Binding a helical face of ribosomal protein bS20

A histidine, able both to pack with its ring and to form hydrogen bonds, stands out on the helical face of the target, the bacterial small ribosomal subunit protein bS20. Around it lie lysines, arginines and a strip of nonpolar side chains. A 75-residue minibinder is modelled against this face. All structures and binding effects described here come from computed predictions, and none from a laboratory measurement.

Target sequence: MPQHKSAEKRMRTSAEARIRNRQKRTRCRAAEKKVLSLADKPTAQVELAKVFALLDHMATKGLYHQNTTARIKAKLSRHVGSLQG

Starting binder: PPSLSELALRMFLRGIRRIERSDDDRAVIRDIRKRIRAFAERVRRDDISPEERARVRLILDVLRDILEVFADDDD

Computed backbone of the complex, before any changes:
């Protein structure tokens, strides 16, 4: 009985993990777009830090390739560095 | 000397760099919660400018978003 509950819980948890992983990717993409849309440097710096934390987390979990995260970080850092303020 | 608003930004950015270097999700979650509590206290202070209050609220929103992602992935 406990073993059946554990197996069923694991299957349900796996489906929930797939949904959470898709939501994480969506949140990360939204944060990337927000950084690019911001003109206020201090505000963009806060949002950029969010993107960095999310990208590092997702790379560690295998959701993003390390080379992909590095490219996105460099692109967004250049954008924020070019802002006034 | 940096403004109070600039100090809040510096504290936040230093904290994020520590989070980026950590490989222990439970320690990261505890650290983020501690930082949320500290900034939540700061946002209520009588001696901060409206500009600093707005920035601290933005920082809180971001920290809560990060916490949600890390906490949902607690394996």
């Amino acid at each position: 009985m406990p073993q059946h509950k554990s197996a069923e819980k694991r299957m349900r948890t796996s489906a929930e993990a797939r949904i959470r992983n898709r939501q994480k990717r969506t949140r990360c993409r939204a944060a990337e777009k927000k950084v690019l849309s911001l003109a206020d440097k201090p505000t963009a710096q806060v949002e950029l830090a969010k993107v960095f934390a999310l990208l590092d987390h997702m790379a560690t979990k295998g959701l993003y390739h390390q080379n992909t995260t590095a490219r996105i970080k460099a692109k967004l850092s250049r954008h924020v560095g070019s802002l006034q303020g | 000397p940096p403004s109070l608003s600039e100090l809040a930004l510096r504290m936040f950015l230093r904290g994020i760099r520590r989070i980026e270097r950590s490989d222990d999700d439970r320690a990261v979650i505890r650290d983020i919660r501690k930082r949320i509590r500290a900034f939540a206290e700061r946002v209520r202070r009588d001696d901060i400018s409206p500009e600093e209050r707005a920035r601290v609220r933005l920082i809180l929103d971001v920290l809560r978003d990060i916490l949600e992602v890390f906490a949902d992935d607690d394996d």

The binder's third helix runs from target T43 and V46 toward the histidine, H57, while its first helix lies beside target P42, A49 and F52. Each step makes one replacement in the running best, initially the starting binder, and only improvements are carried forward.

The first step is E to L at position 68, where the third-helix glutamate forms a salt bridge with target R27. Should this replacement be made, recognition of the target is predicted to deteriorate sharply. No reliable bound arrangement emerges, plausibly because leucine cannot pair with the arginine's charge.

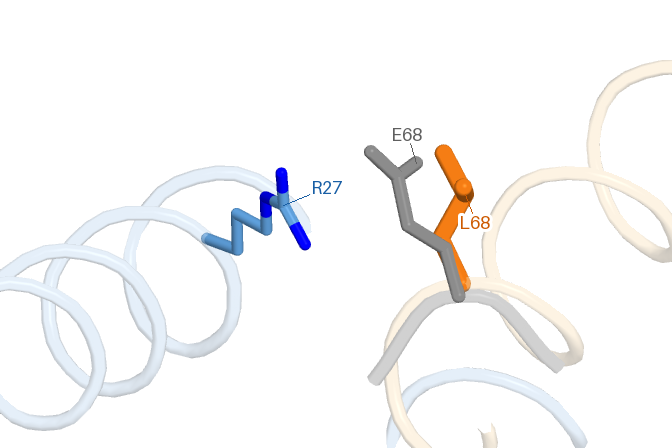
E to L at position 68 beside target R27, with the old side chain gray, the new one orange and target residues blue. Throughout, dashed lines are the polar contacts of just the one model drawn; the text counts only contacts that most of the models share.

Binder D73 pairs with target K24, hydrogen bonds to H57 and rests against H57 and K61. D to E at position 73 is evaluated for its effect on binding, and the computed call is strongly unfavorable. The binder's placement becomes uncertain. Since the charge is conserved, side-chain length probably matters.

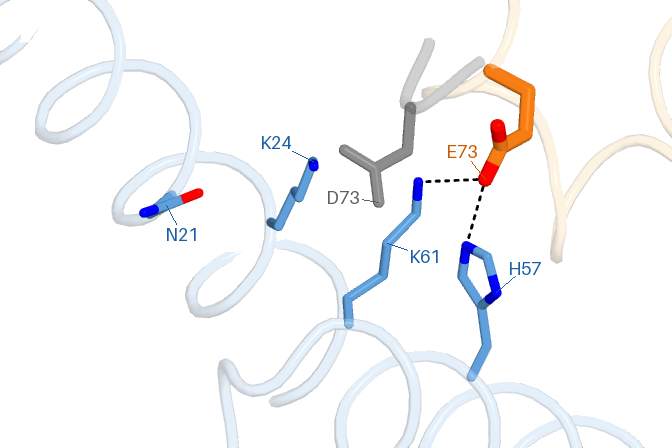
D to E at position 73, with target K24, H57 and K61.

F to L at position 70 exchanges a third-helix ring that lies against target H57. As far as predicted binding goes, the replacement is highly detrimental. No convincing complex forms, suggesting that this version of the binder depends on the ring's contact.

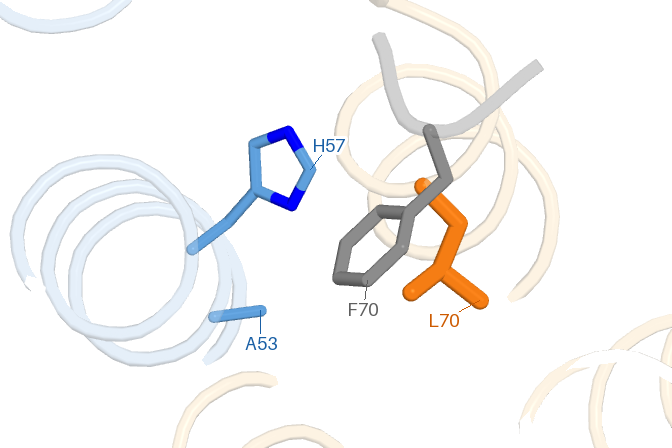
F to L at position 70, laid onto the earlier design's pose, with target A53 and H57.

I to K at position 59 changes a third-helix residue touching target V46. The variant is predicted to bind the target far worse. It lacks a dependable orientation, perhaps because lysine brings charge to a nonpolar contact on an already basic target.

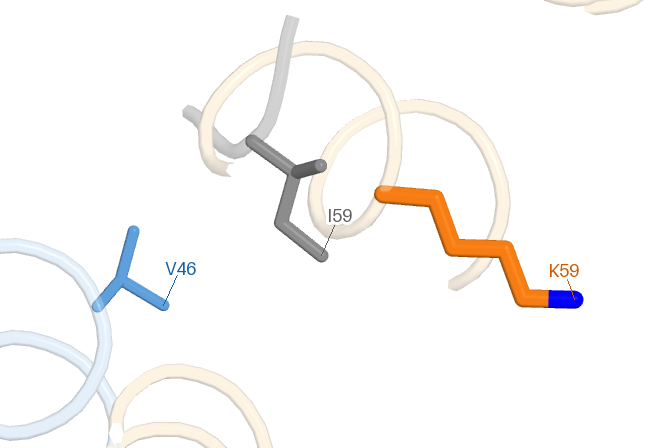
I to K at position 59, laid onto the earlier design's pose, with target V46.

The next change is D to Q at position 73, the aspartate that meets target K24, H57 and K61. The binder's modelled hold becomes much looser, with no trustworthy placement. Glutamine shares glutamate's extra length and also lacks the charge, so a short acid seems to suit this spot.

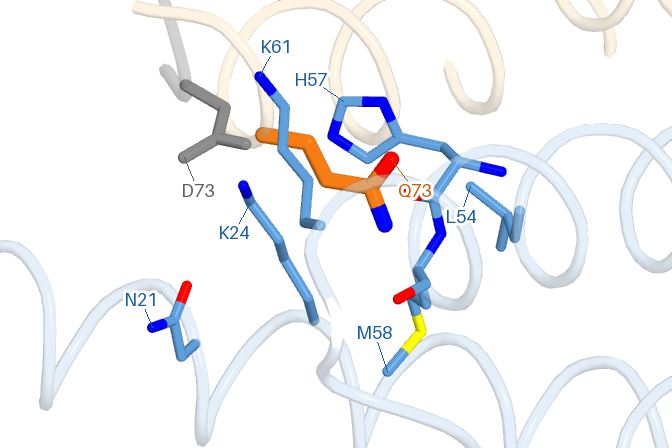
D to Q at position 73, laid onto the earlier design's pose, with target K24, H57 and K61.

L to F at position 9 alters a first-helix contact with target P42 and Q45. Against the target, the variant is predicted to perform far worse than the running best. Its bound geometry is unresolved, and the rigid ring may fit this edge less readily than leucine.

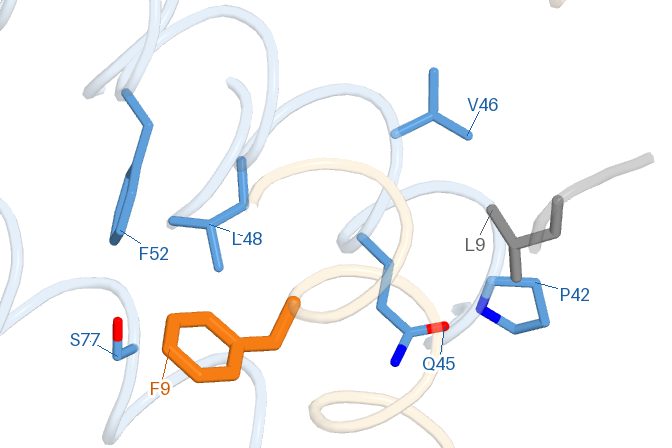
L to F at position 9, laid onto the earlier design's pose, with target P42, Q45 and V46.

D to Y at position 65 replaces a third-helix acid that lies against target K50 in a salt bridge. Should it be made, recognition is expected to deteriorate greatly. The binder finds no clear seat, probably because a bulky neutral ring cannot stand in for the charge pair.

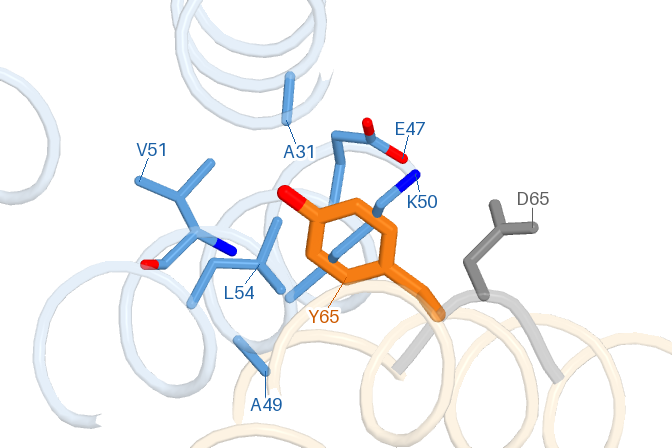
D to Y at position 65, laid onto the earlier design's pose, with target E47, K50 and L54.

Binder V69, on the third helix, touches target K24 and L54. V to F at position 69 is evaluated, and the predicted effect on binding is favorable. The ring keeps those neighbors and reaches target R27, H57 and M58, apparently filling space that valine leaves open. Binder D72 gains a salt bridge to target R27 and stops packing against R20. This variant becomes the running best.

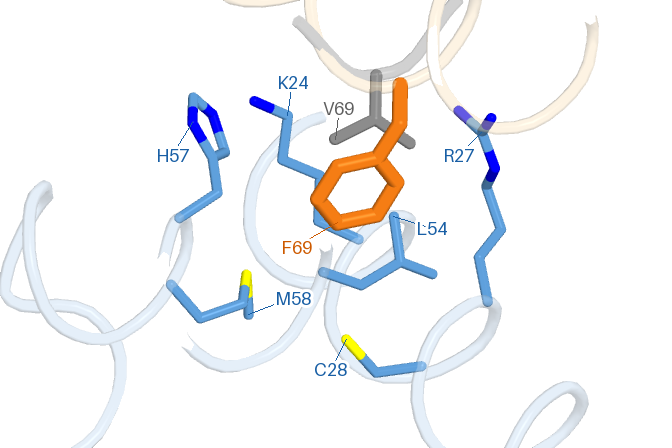
V to F at position 69, with target K24, R27, L54, H57 and M58.

F to Y at position 70 adds a hydroxyl to the ring resting on target H57. For modelled binding, the replacement is beneficial. Tyrosine retains H57, touches target A53 and hydrogen bonds to its backbone, which may help seat the ring. Binder D72 now touches target K24, while binder E20 no longer packs against target D56. The tyrosine is carried forward alongside F69.

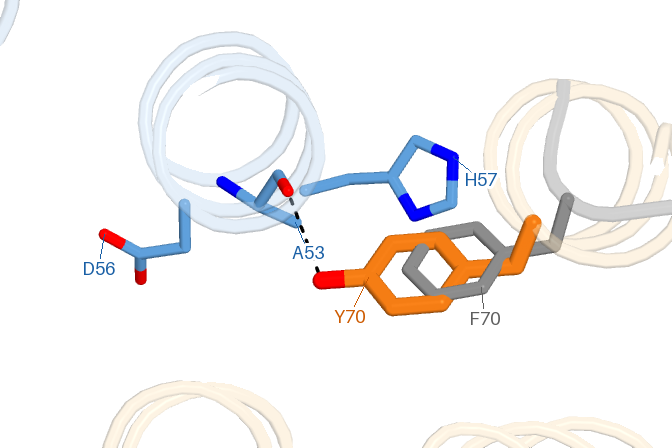
F to Y at position 70, with target A53, D56 and H57.

F to W at position 69 enlarges the residue lodged among target K24, R27, L54, H57 and M58, whose backbone also hydrogen bonds to K24. The variant is predicted to bind worse. Tryptophan keeps the same neighbors and hydrogen bonds to H57, but the backbone bond to K24 disappears, as do binder Y70's bond to target A53 and binder D72's packing against K24. The larger ring seems to disturb its surroundings.

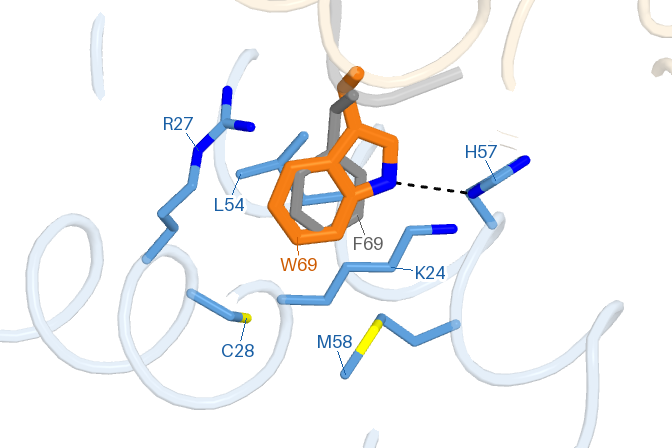
F to W at position 69, with target K24, R27, L54, H57 and M58.

Another change to that phenylalanine, between target K24 and L54, is F to T at position 69. The computed hold on the target is much looser, and no credible complex results. Small, polar threonine presumably leaves the hollow poorly filled.

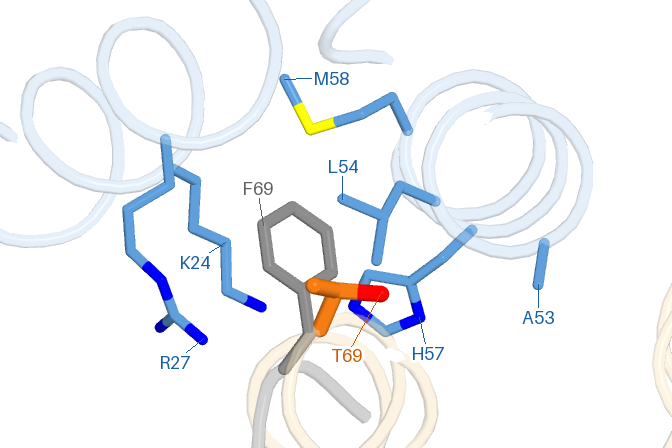
F to T at position 69, laid onto the earlier design's pose, with target K24, L54 and H57.

E to I at position 20 removes a first-helix acid that touches target F52 and sits near the like charge of D56. The variant's predicted performance is on par with the running best, and it is not kept. Isoleucine contacts target F52, A53 and D56. These contacts do not explain why removing the apparent repulsion brings no gain.

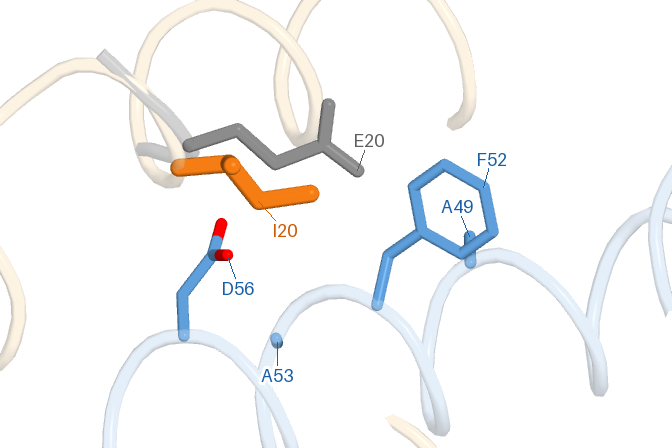
E to I at position 20, with target F52, A53 and D56.

L to F at position 9 is now made in the binder carrying F69 and Y70, where the leucine touches target P42. With this replacement, recognition is predicted to deteriorate. The ring trades P42 for target Q45 and V46. Binder E20 and D73 gain salt bridges to target K73 and K61 respectively, while binder D72 loses its packing against target K24. The ring may shift the binder in a way that new charge pairs cannot repay.

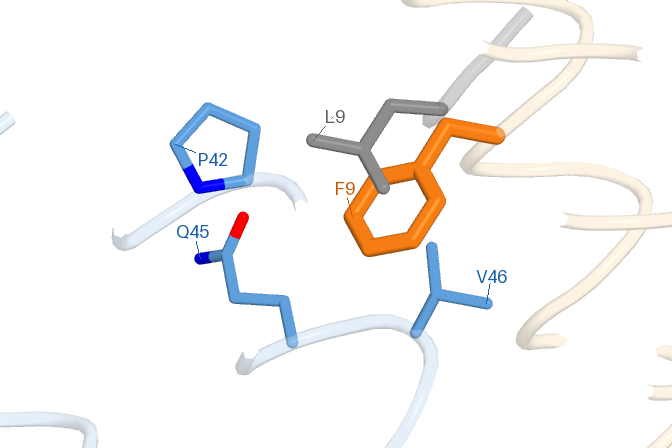
L to F at position 9, with target P42, Q45 and V46.

Binder V62, midway along the third helix, nestles against target V46 and K50. V to K at position 62 is evaluated, and the computed call on binding is strongly unfavorable. No settled arrangement appears. Lysine probably suits neither the nonpolar valine nor the positive charge of K50.

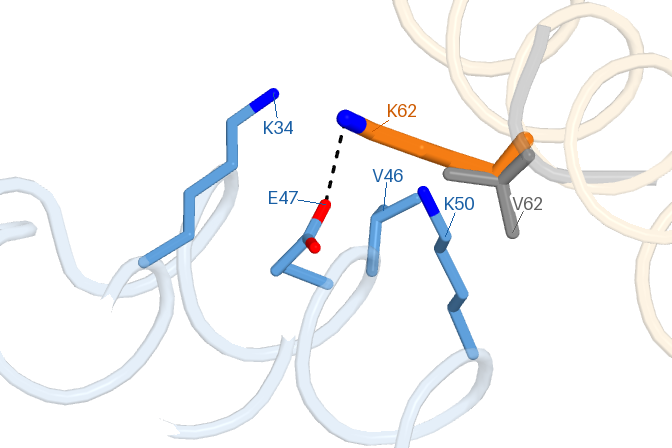
V to K at position 62, with target V46, E47 and K50.

F to V at position 12 shortens a first-helix residue covering target V46 and A49. As far as predicted binding goes, this is highly detrimental. Valine makes no consistent target contact, apparently lacking the reach. Binder L9 and R55 let go of target P42, and binder I16 moves from target A49 to A53.

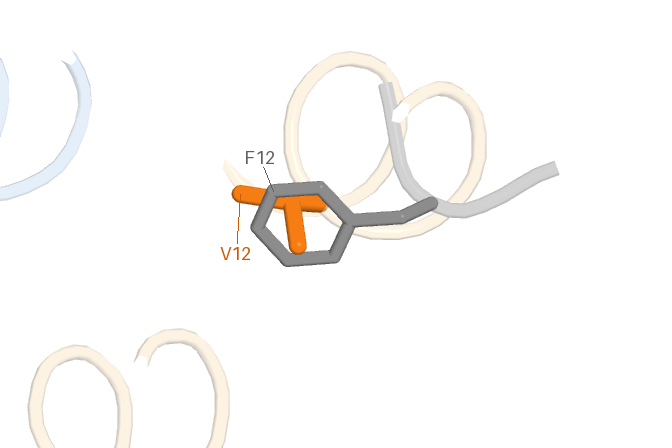
F to V at position 12, with the old binder laid onto the new pose and no target residue close enough to draw.

L to H at position 58 changes a third-helix residue lying against target T43 and V46. The variant is predicted to bind better. Histidine keeps those contacts and adds packing and a hydrogen bond with target E47, so a polar ring seems suited to this border between nonpolar and charged surface. Binder D73 gains a salt bridge to target K61, although binder L9, I16 and I59 lose touch with target P42, A49 and V46 respectively. H58 joins the running best.

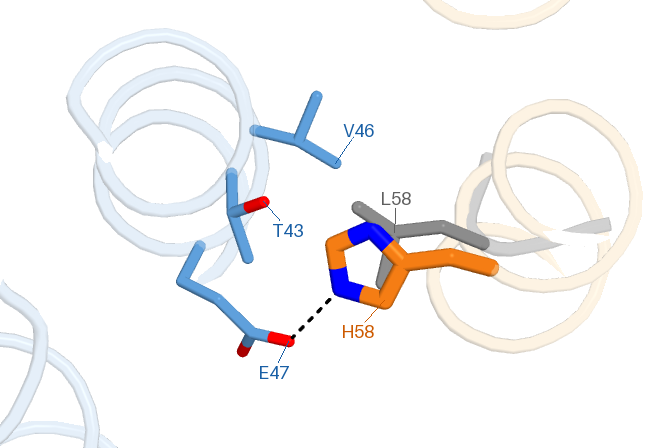
L to H at position 58, with target T43, V46 and E47.

The change Y to W at position 70 replaces the ring that touches target A53 and H57 and bonds to the A53 backbone. The expected hold is much looser. Tryptophan keeps the packing but loses the hydrogen bond, and its bulk may be hard to accommodate.

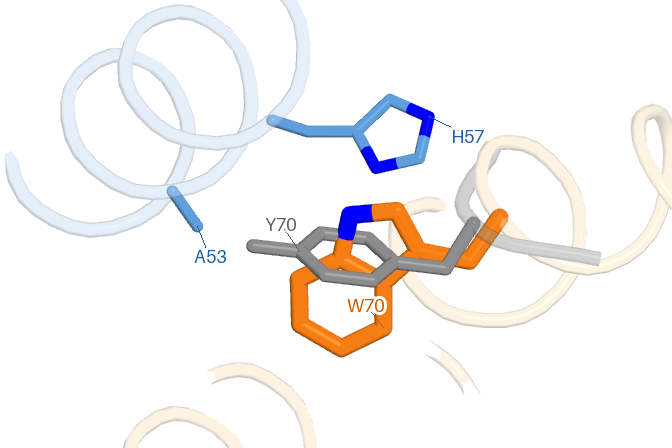
Y to W at position 70, with target A53 and H57.

Y to L at position 70 puts a smaller side chain at the same contact with target A53 and H57. The variant is predicted to perform on par with the running best, so tyrosine stays. Leucine touches only H57. Binder I66, F69 and D73 lose contacts with target A53, C28 and K61 respectively, while binder D72 gains a salt bridge to target R20 and a backbone hydrogen bond to K24, which may compensate. Tyrosine's hydrogen bond thus appears dispensable here, pointing to size as tryptophan's difficulty. Leucine is very costly in the starting binder, so its acceptance now may reflect support from F69, H58 or both.

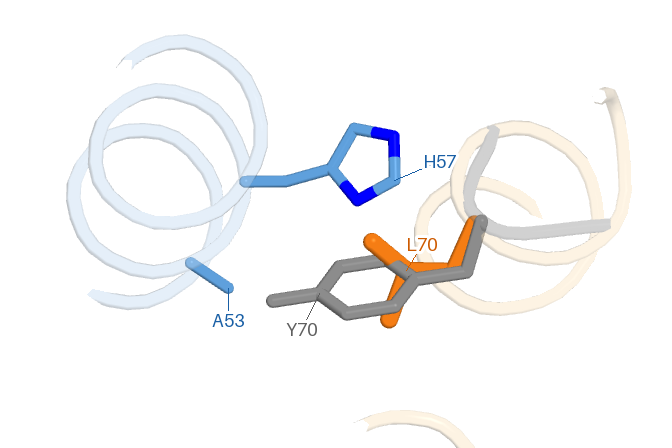
Y to L at position 70, with target A53 and H57.

The best design overall combines L to H at position 58, V to F at position 69 and F to Y at position 70. It is predicted to bind far better than the starting binder, with a confidently modelled interface.

Final binder: PPSLSELALRMFLRGIRRIERSDDDRAVIRDIRKRIRAFAERVRRDDISPEERARVRHILDVLRDILEFYADDDD

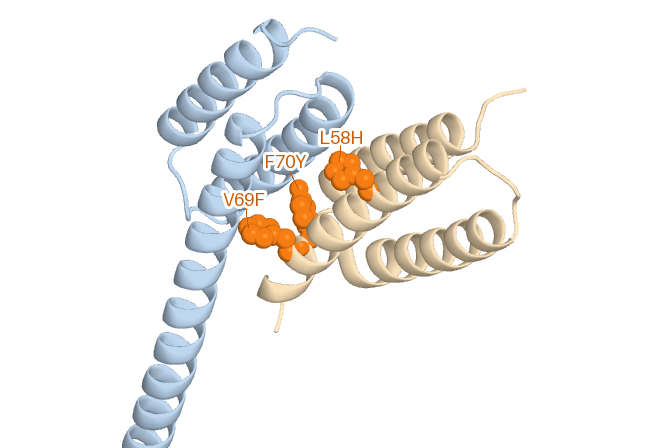
The whole final complex, with the target pale blue, the binder pale orange and the changed side chains H58, F69 and Y70 as orange spheres.

The predictions favor a helix that lays nonpolar side chains along this target and offers acids to the flanking basic residues. Binder position 69 prefers phenylalanine, which fits among target K24, R27, C28, L54, H57 and M58 better than the smaller or larger residues tried. Position 70 favors tyrosine against target A53 and H57, with leucine tolerated in the improved binder. Farther along the site, binder H58 supplies a polar partner for target E47, while F12, V62 and I66 cover the target's strip from V46 to A53. The predictions also favor keeping the binder's acids at 65, 68 and 73, specifically aspartate at 73. They disfavor lysine at 59 or 62, tryptophan at 69 or 70, phenylalanine at 9, and shrinking the rings at 12 or 69 to small side chains.